The target was competence protein ComFB from Bacillus subtilis: MLVNSKEIVMKELLDRYMDQLHMACTCQVCQNDVLALSLNKVSPSYVTDFKKIAYTKAELVDKQKNTAMLVILAESAAVVSESPSDLCQTKQEEAFIN

The starting antibody Fv, with its heavy (HC) and light (LC) chains each numbered sequentially, was: VH: QVQLVQSGAEVKKPGASVKVSCKASGYTFTDYYINWVRQAPRQGLEWMGMIDPDDGSTRYAQKFKDRVTMTRDTSTSTVYMELSSLRSEDTAVYYCARMTKIYPLFYFRYWGQGTLVTVSS VL: DIVMTQTPLSLSVTPGQPASISCRSSESLLNSDGFNFLYWYLHKPGQPPQLLIYLVSFRASGVPDRFSGSGSGTDFTLKISRVEAEDVGVYYCMQSFSYPYTFGGGTKVEIK

The predicted pose of the binder on its target:
Amino acid sequence: MLVNSKEIVMKELLDRYMDQLHMACTCQVCQNDVLALSLNKVSPSYVTDFKKIAYTKAELVDKQKNTAMLVILAESAAVVSESPSDLCQTKQEEAFIN
Amino acid sequence: QVQLVQSGAEVKKPGASVKVSCKASGYTFTDYYINWVRQAPRQGLEWMGMIDPDDGSTRYAQKFKDRVTMTRDTSTSTVYMELSSLRSEDTAVYYCARMTKIYPLFYFRYWGQGTLVTVSS
Amino acid sequence: DIVMTQTPLSLSVTPGQPASISCRSSESLLNSDGFNFLYWYLHKPGQPPQLLIYLVSFRASGVPDRFSGSGSGTDFTLKISRVEAEDVGVYYCMQSFSYPYTFGGGTKVEIK
């Protein structure tokens, strides 16, 4: 297998801090937009072994190593909340009603 | 664009009250805190307090607690700061500033232009 | 209240030369998640304060990379690698670790 371990770490951070990010919409489209913006601002860490994924998750326990990623995630959440994609499920539902 | 536009300069006598407005535009008004910061002549910046425009809840610096009231009107996207029992040392430029509710981003990115309040005896 | 102490009170800097401003807090600004709630603002006459640096070392949008911040706990530093004429003003550190939010006394930066 080949996976960018930063995708797993960023997803874990998003899930852990979702309530504190105050996203205007938490639909899967908005979550993916936040993840995409965030991942494009971090260096990737590709792995081919499940054991190496565990090492990346262990870095989440080191709070100083995680602070930069959480700042990036929070800033991305702010951007998406102010300008949700046209694919946003809340926007699609509101457009349909009108 | 995010904008905070404050009401104009005021001249007041000691013992009076002043009410400064801060009209927000370019964003969802209830999603952000509004803070008030002042600067007296030849002095530094001083935080006075903040309001959550969503529910109207407030937090005031202890120094101002008995004299300051912050309110909002969601229909006009405007916050108000009222300072009562004015003294000459309340002469200052008063700023409103927006702060995101998003942890850990608690800083003042957008500021109003400032309102000069002069208290003269 | 957390007292924020800035040094020096003023700087007179030759254009193109570096400048360094110190900010010390009376209590640690470091929280359990590893964030230091420390910010730098520039206040130019006739303008509102401008955010330069947030959370010690992150530059706000539009702030040139000649500005950098460092520090942790109670000791923080703002550096300007090459001072330009537009950098003149009063620099303030601020904490949002606990209420009330408090500012340093300011450091005036001038061109000589």

Every structure and effect on binding reported here came from computation, not experiment.

The first variant was HC Pro53Ala/LC Phe35Val. The proline had no stable target contact, while the phenylalanine, in CDR-L1, lay against target Thr67, Leu70 and Val71. In the model it looked like a better binder than the start, and became the baseline. LC Val35 reached only Thr67, but the LC Gly34 backbone now hydrogen-bonded to Thr67 and LC Leu55 met Val71. The smaller side chain may have let its neighbours approach, though neither mutation was isolated.

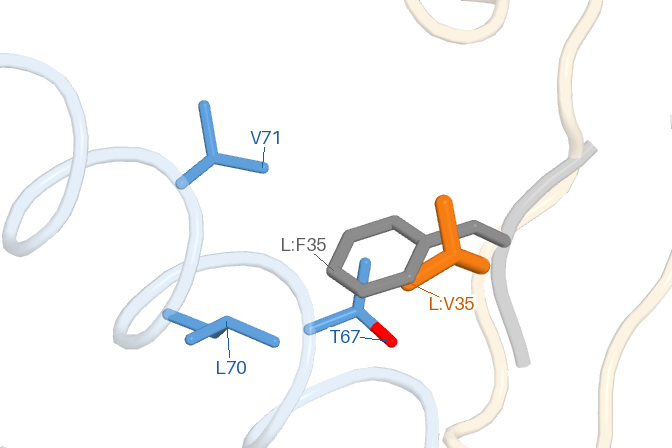
LC Phe35Val, with the old side chain gray, the new one orange, and target Thr67, Leu70 and Val71 blue. Here and below, any dashes link polar atoms that lie close in one sampled model; some don't hold up in repeat predictions, and the text doesn't count them.

HC Ala53Pro/HC Ser57Asp/LC Phe58Tyr changed two noncontacting CDR-H2 residues and a CDR-L2 ring resting on target Ala68 and Val71. Following these mutations, the Fv was predicted to bind far less tightly. It could not be placed reliably, so no contacts explained the loss.

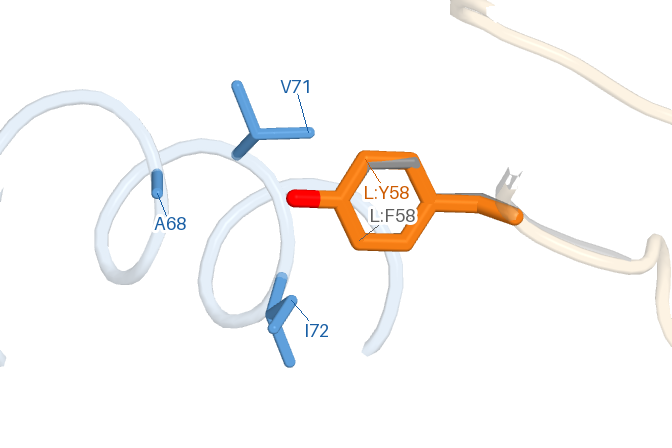
LC Phe58Tyr with target Ala68, Val71 and Ile72, the old binder overlaid on the new pose.

In HC Ile102Glu/HC Tyr107His/LC Gly34Gln, the CDR-H3 isoleucine had touched target Leu21, Ala74 and Ala78, the tyrosine nothing consistently, and the glycine backbone Thr67. Under this variant, the modelled interaction was disfavoured. HC His107 hydrogen-bonded to target Glu75 and LC Gln34 reached Lys63 and Gln64, but HC Glu102 lost Ala74 and HC Tyr32 lost its bond to Glu82. A carboxylate on a nonpolar patch probably cost more than the new contacts returned.

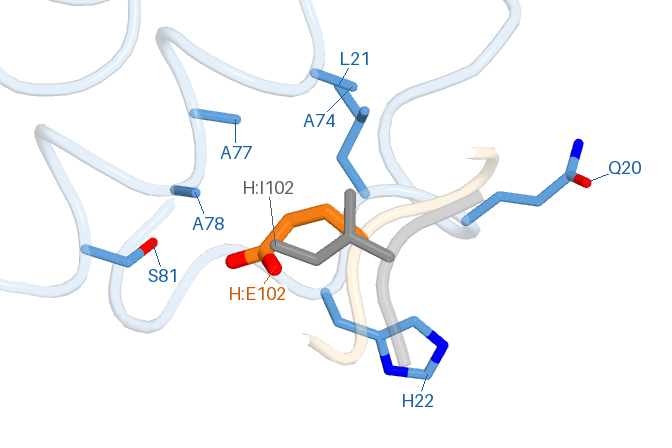
HC Ile102Glu with target Leu21, Ala74 and Ala78.

HC Ile102Thr changed the same isoleucine alone. Set against the baseline, its computed binding was superior, and it was carried forward. Threonine kept target Leu21 and Ala74, gave up Ala78 and hydrogen-bonded to the Leu21 backbone, while HC Arg98 gained a salt bridge to target Glu82. Its methyl and hydroxyl apparently suited a nonpolar patch bordered by exposed backbone.

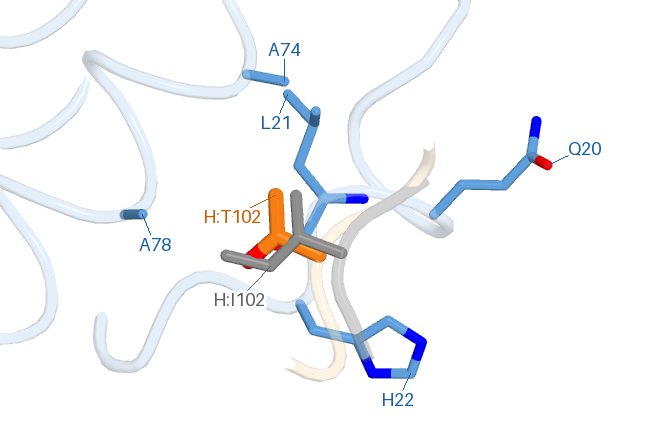
HC Ile102Thr with target Leu21, Ala74 and Ala78.

HC Arg98Lys/LC Asp33Tyr/LC Phe58Ile altered, respectively, the salt bridge to target Glu82, a hydrogen bond to Tyr17, and packing against Ala68 and Val71. The prediction suggested a much worse binder, with no dependable pose. With several contacts disturbed together, the cause was unresolved.

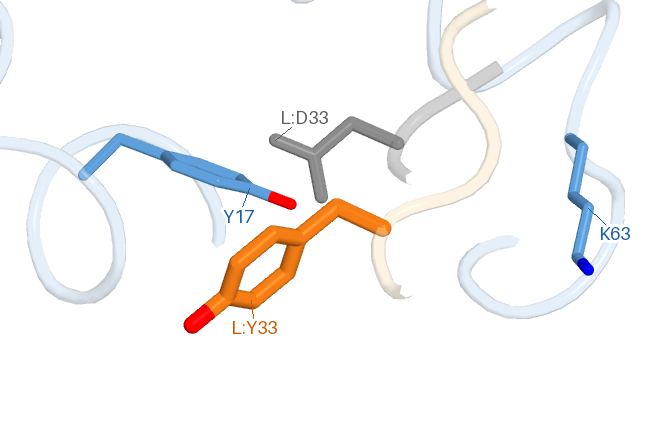
LC Asp33Tyr with target Tyr17 and Lys63.

HC Lys101His/LC Val35Tyr replaced side chains lying against target His22 and Thr67. Afterwards, the Fv was expected to bind far more weakly, and its placement was uncertain. Histidine may have lacked lysine's reach, or tyrosine may have crowded CDR-L1.

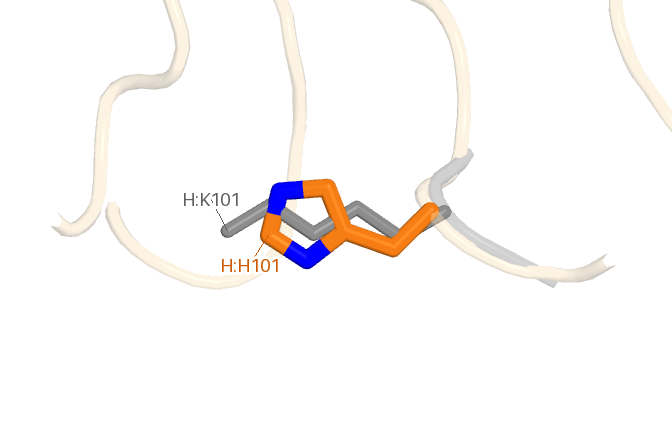
HC Lys101His, the old binder overlaid on the new pose.

In HC Lys101Ser/HC Tyr103Asn/LC Asp33Val, the lysine had contacted target His22, the tyrosine Tyr17 and Gln20, and the aspartate Tyr17. Under these mutations, the computed interaction was strongly disfavoured. No clear pose emerged, possibly because the replacements removed too much packing and hydrogen bonding around target Tyr17.

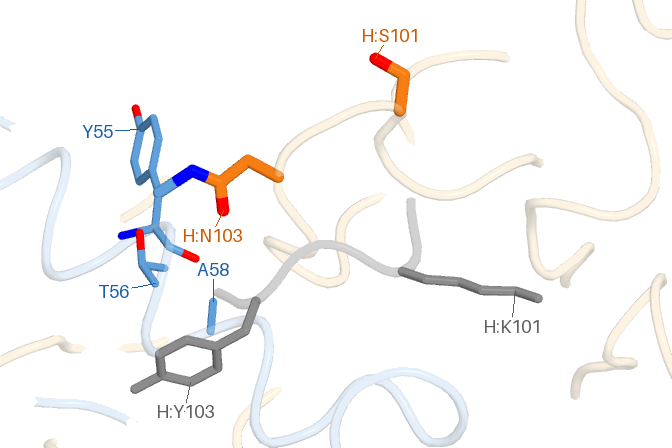
HC Tyr103Asn/HC Lys101Ser overlaid in the new pose, with target Tyr55, Thr56 and Ala58.

HC Ser57Asp/LC Ser98Gln exchanged two serines without lasting target contacts. Its predicted binding was indistinguishable from the baseline's, and it was not kept. Neither new residue engaged the target, which probably explained the tolerance, although LC Phe58 slipped off target Ala68.

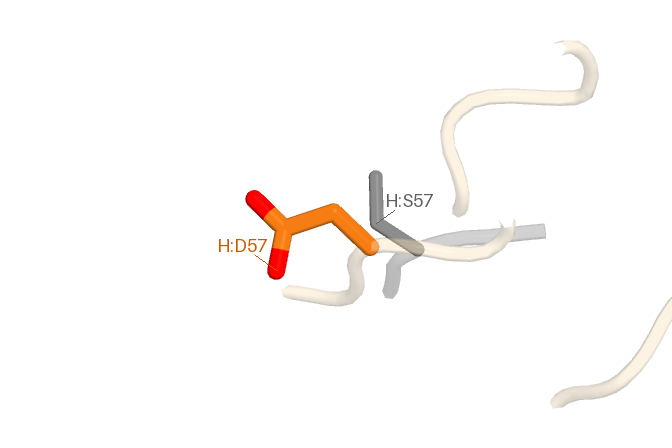
HC Ser57Asp, with no target residue near enough to draw.

LC Phe58Tyr alone added a hydroxyl to the ring on target Ala68 and Val71. It looked neither better nor worse in the model, so the baseline stood. Tyrosine kept only Val71, while HC Tyr103 and HC Pro104 reached target Leu70 and the HC Lys101 backbone bonded to His22. With HC Ser57Asp also tolerated, suspicion for the second variant fell on HC Ala53Pro, although the baselines differed.

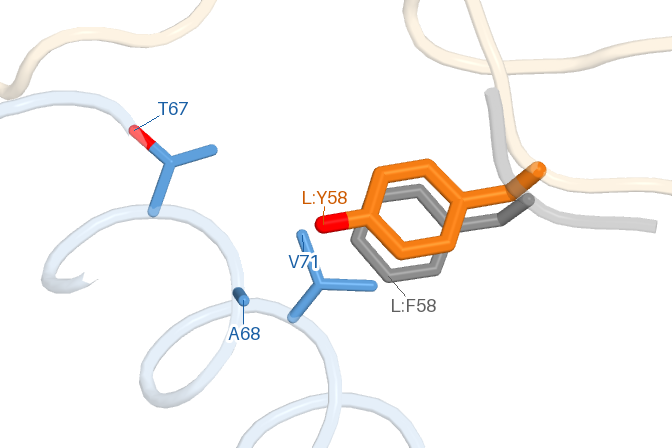
LC Phe58Tyr with target Thr67, Ala68 and Val71.

LC Phe58Met swapped the same ring for a flexible chain. Following this mutation, the Fv was predicted to bind less tightly. Methionine left target Ala68 and Val71 and only grazed Glu75, and a new salt bridge from LC Asp33 to target Lys63 did not compensate. This helical surface seemed to prefer a flat ring.

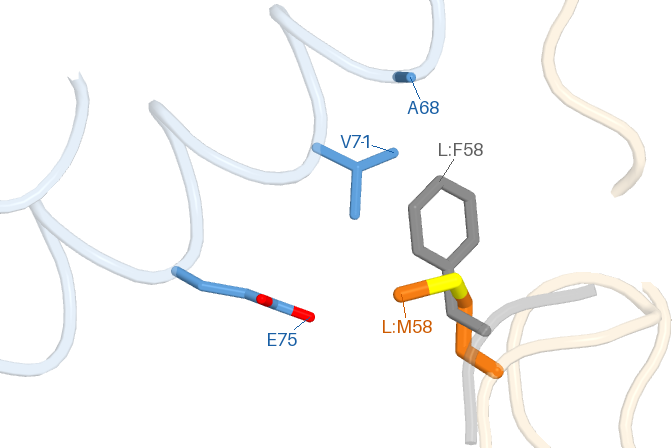
LC Phe58Met with target Ala68, Val71 and Glu75.

HC Leu105Val shortened a CDR-H3 side chain spanning target Ala74 and Glu75. The modelled interaction was essentially unaffected, and leucine stayed. Valine held only Ala74. HC Tyr107 gained a hydrogen bond to target Glu75, while LC Tyr54 lost its bond to Glu75 and LC Gly34 its bond to Thr67, so gains and losses plausibly cancelled.

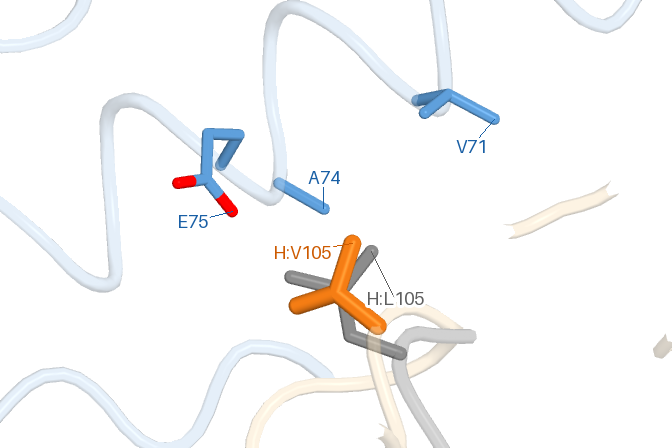
HC Leu105Val with target Val71, Ala74 and Glu75.

HC Ala53Pro/HC Thr102Ile/LC Phe37Tyr changed two noncontacting residues and the threonine bonded to target Leu21. Set against the baseline, its computed binding was far inferior, without a credible pose. Isoleucine could not supply that side-chain bond, but had docked well earlier, so the proline or tyrosine probably contributed.

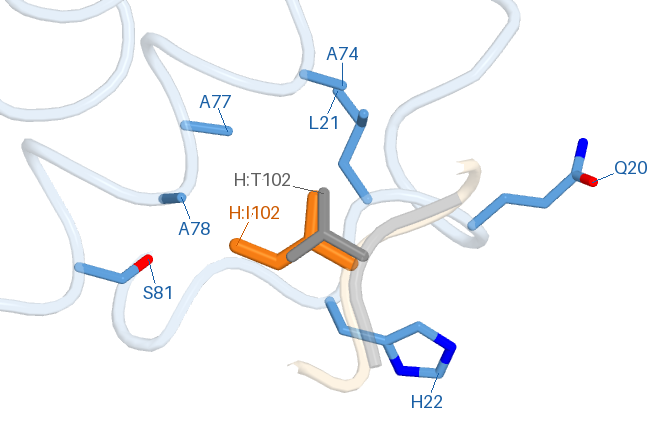
HC Thr102Ile with target Leu21, Ala74 and Ala78.

In HC Phe106Gly/LC Ser57Asp/LC Phe58Tyr, only LC Phe58 had consistently touched the target, at Ala68 and Val71. The variant looked like a better binder in the prediction and became the baseline. LC Tyr58 kept Val71, HC Tyr107 gained a hydrogen bond to target Glu75, and LC Gly34 lost its bond to Thr67. Since the tyrosine alone had been neutral, the glycine or aspartate may have helped indirectly, perhaps through loop shape, as neither made steady contact.

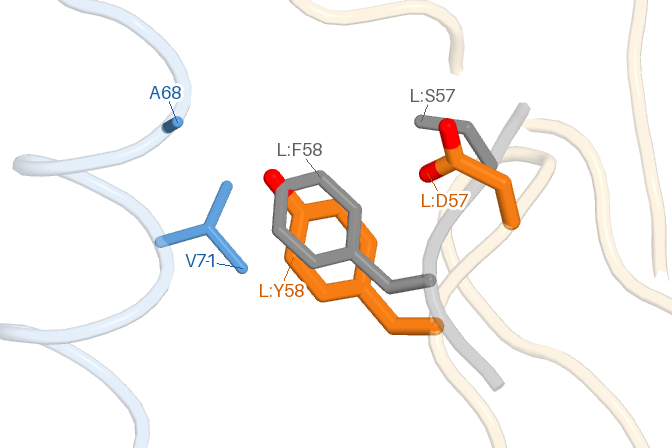
LC Phe58Tyr/LC Ser57Asp with target Ala68 and Val71.

HC Thr102Val/LC Ser96Thr/LC Tyr99Ser replaced the threonine on target Leu21 and Ala74, along with two noncontacting CDR-L3 residues. The resulting Fv was expected to bind less tightly. Valine covered Leu21, Ala74 and Ala78 but made no hydrogen bond. As it nearly matches threonine in shape, the missing hydroxyl was the likeliest cause, though the LC mutations were not excluded.

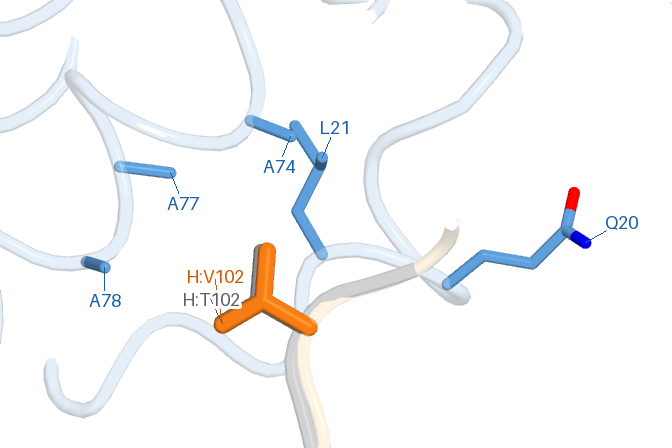
HC Thr102Val with target Leu21, Ala74 and Ala78.

HC Thr100Leu/HC Leu105Trp enlarged a residue that brushed target Ala78 and another seated on Ala74 and Glu75. Under this variant, the predicted interaction was heavily disfavoured. No reliable complex formed, perhaps because CDR-H3 had little room for extra bulk against the helix.

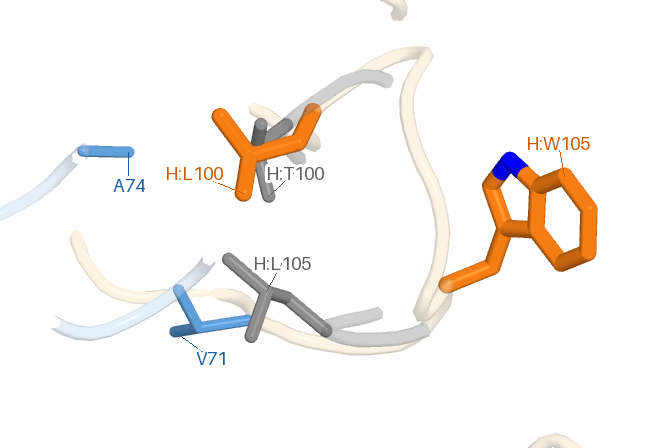
HC Leu105Trp/HC Thr100Leu overlaid in the new pose, with target Val71 and Ala74.

In HC Lys101Thr/LC Tyr54Arg/LC Tyr58Val, the lysine had rested on target His22, the framework LC Tyr54 had skimmed Val71 and Glu75, and LC Tyr58 had covered Val71. Beside the baseline, its modelled binding was far inferior, and its pose was unsettled. Losing both rings near target Val71 was one possible cause.

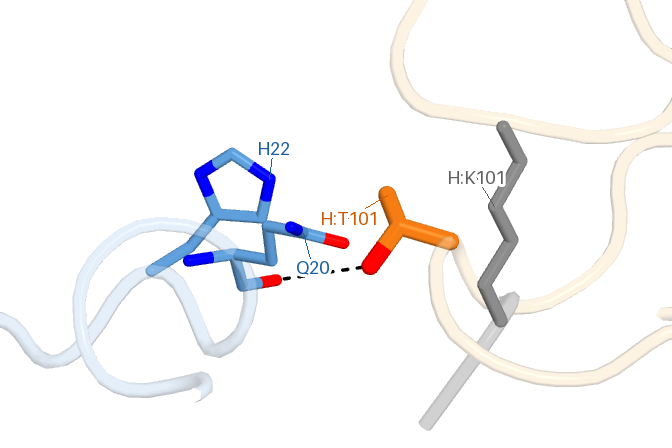
HC Lys101Thr overlaid in the new pose, with target Gln20 and His22.

HC Tyr103Val/LC Tyr58Leu put aliphatic side chains in place of the ring on target Tyr17 and Gln20 and the ring on Val71. Computationally it looked like a much worse binder. No trustworthy contacts were obtained, but a need for aromatic surface at either site would fit.

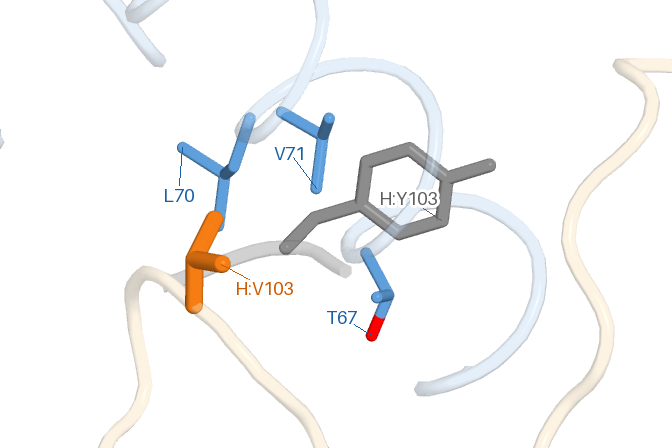
HC Tyr103Val overlaid in the new pose, with target Thr67, Leu70 and Val71.

HC Tyr103Phe/LC Tyr58Lys changed the same pair. Following these mutations, the Fv was predicted to bind far less tightly, with no well-defined placement. A charge beside nonpolar target Val71 seemed the harsher change, but the HC Tyr103 hydroxyl might also have mattered.

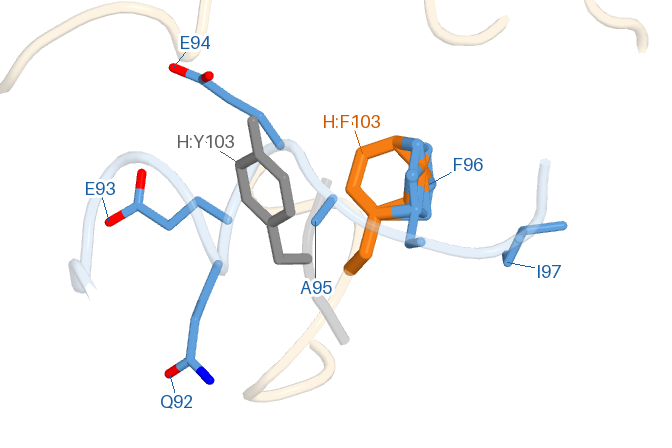
HC Tyr103Phe overlaid in the new pose, with target Gln92 through Ile97.

HC Arg98His/HC Thr102Ile/HC Arg109Val replaced the arginines paired with target Glu82 and Glu75 and the threonine bonded to Leu21. Under this variant, the computed interaction was sharply disfavoured. Its pose was uncertain, plausibly because both salt bridges and the hydroxyl were given up together.

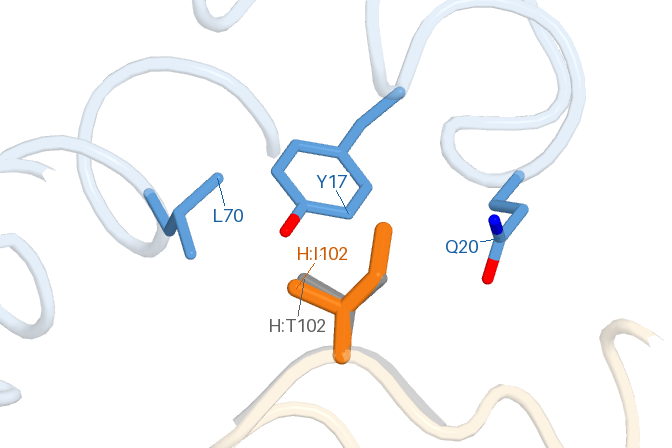
HC Thr102Ile overlaid in the new pose, with target Tyr17, Gln20 and Leu70.

The best design, predicted to bind far better than the start and modelled with a confident interface, carried HC Pro53Ala/HC Ile102Thr/HC Phe106Gly/LC Phe35Val/LC Ser57Asp/LC Phe58Tyr: VH: QVQLVQSGAEVKKPGASVKVSCKASGYTFTDYYINWVRQAPRQGLEWMGMIDADDGSTRYAQKFKDRVTMTRDTSTSTVYMELSSLRSEDTAVYYCARMTKTYPLGYFRYWGQGTLVTVSS VL: DIVMTQTPLSLSVTPGQPASISCRSSESLLNSDGVNFLYWYLHKPGQPPQLLIYLVDYRASGVPDRFSGSGSGTDFTLKISRVEAEDVGVYYCMQSFSYPYTFGGGTKVEIK

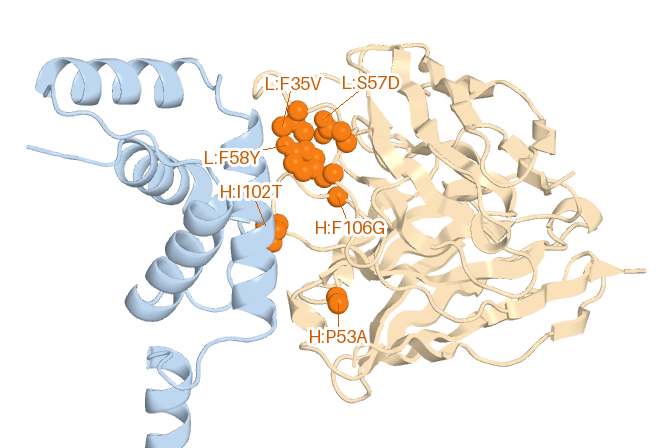
The final complex, with the target pale blue, the binder pale orange and side chains differing from the start as orange spheres.

Overall, the predictions favoured an interface carried by CDR-H3. The clearest preference was threonine at HC 102, which packed against target Leu21 and Ala74 while bonding to the Leu21 backbone. Around it, the favoured design kept HC Lys101 on target His22, HC Tyr103 on Tyr17 and Gln20, and a modest aliphatic residue at HC 105 on Ala74. Target Glu82 was met by HC Arg98 and HC Tyr32, and target Glu75 by HC Arg109 and HC Tyr107, although none of these four was tested alone. On the LC, the predictions favoured phenylalanine or tyrosine at 58 and leucine at 55 over target Val71, aspartate at 33 beside target Tyr17, and possibly a small residue at 35.

The predictions argued against losing the ring at LC 58. From combined mutations, and so less firmly, they also argued against charge on the nonpolar patches, extra bulk at HC 100 and HC 105, proline at HC 53, and replacing HC Lys101, HC Thr102, HC Tyr103 or the salt-bridging arginines.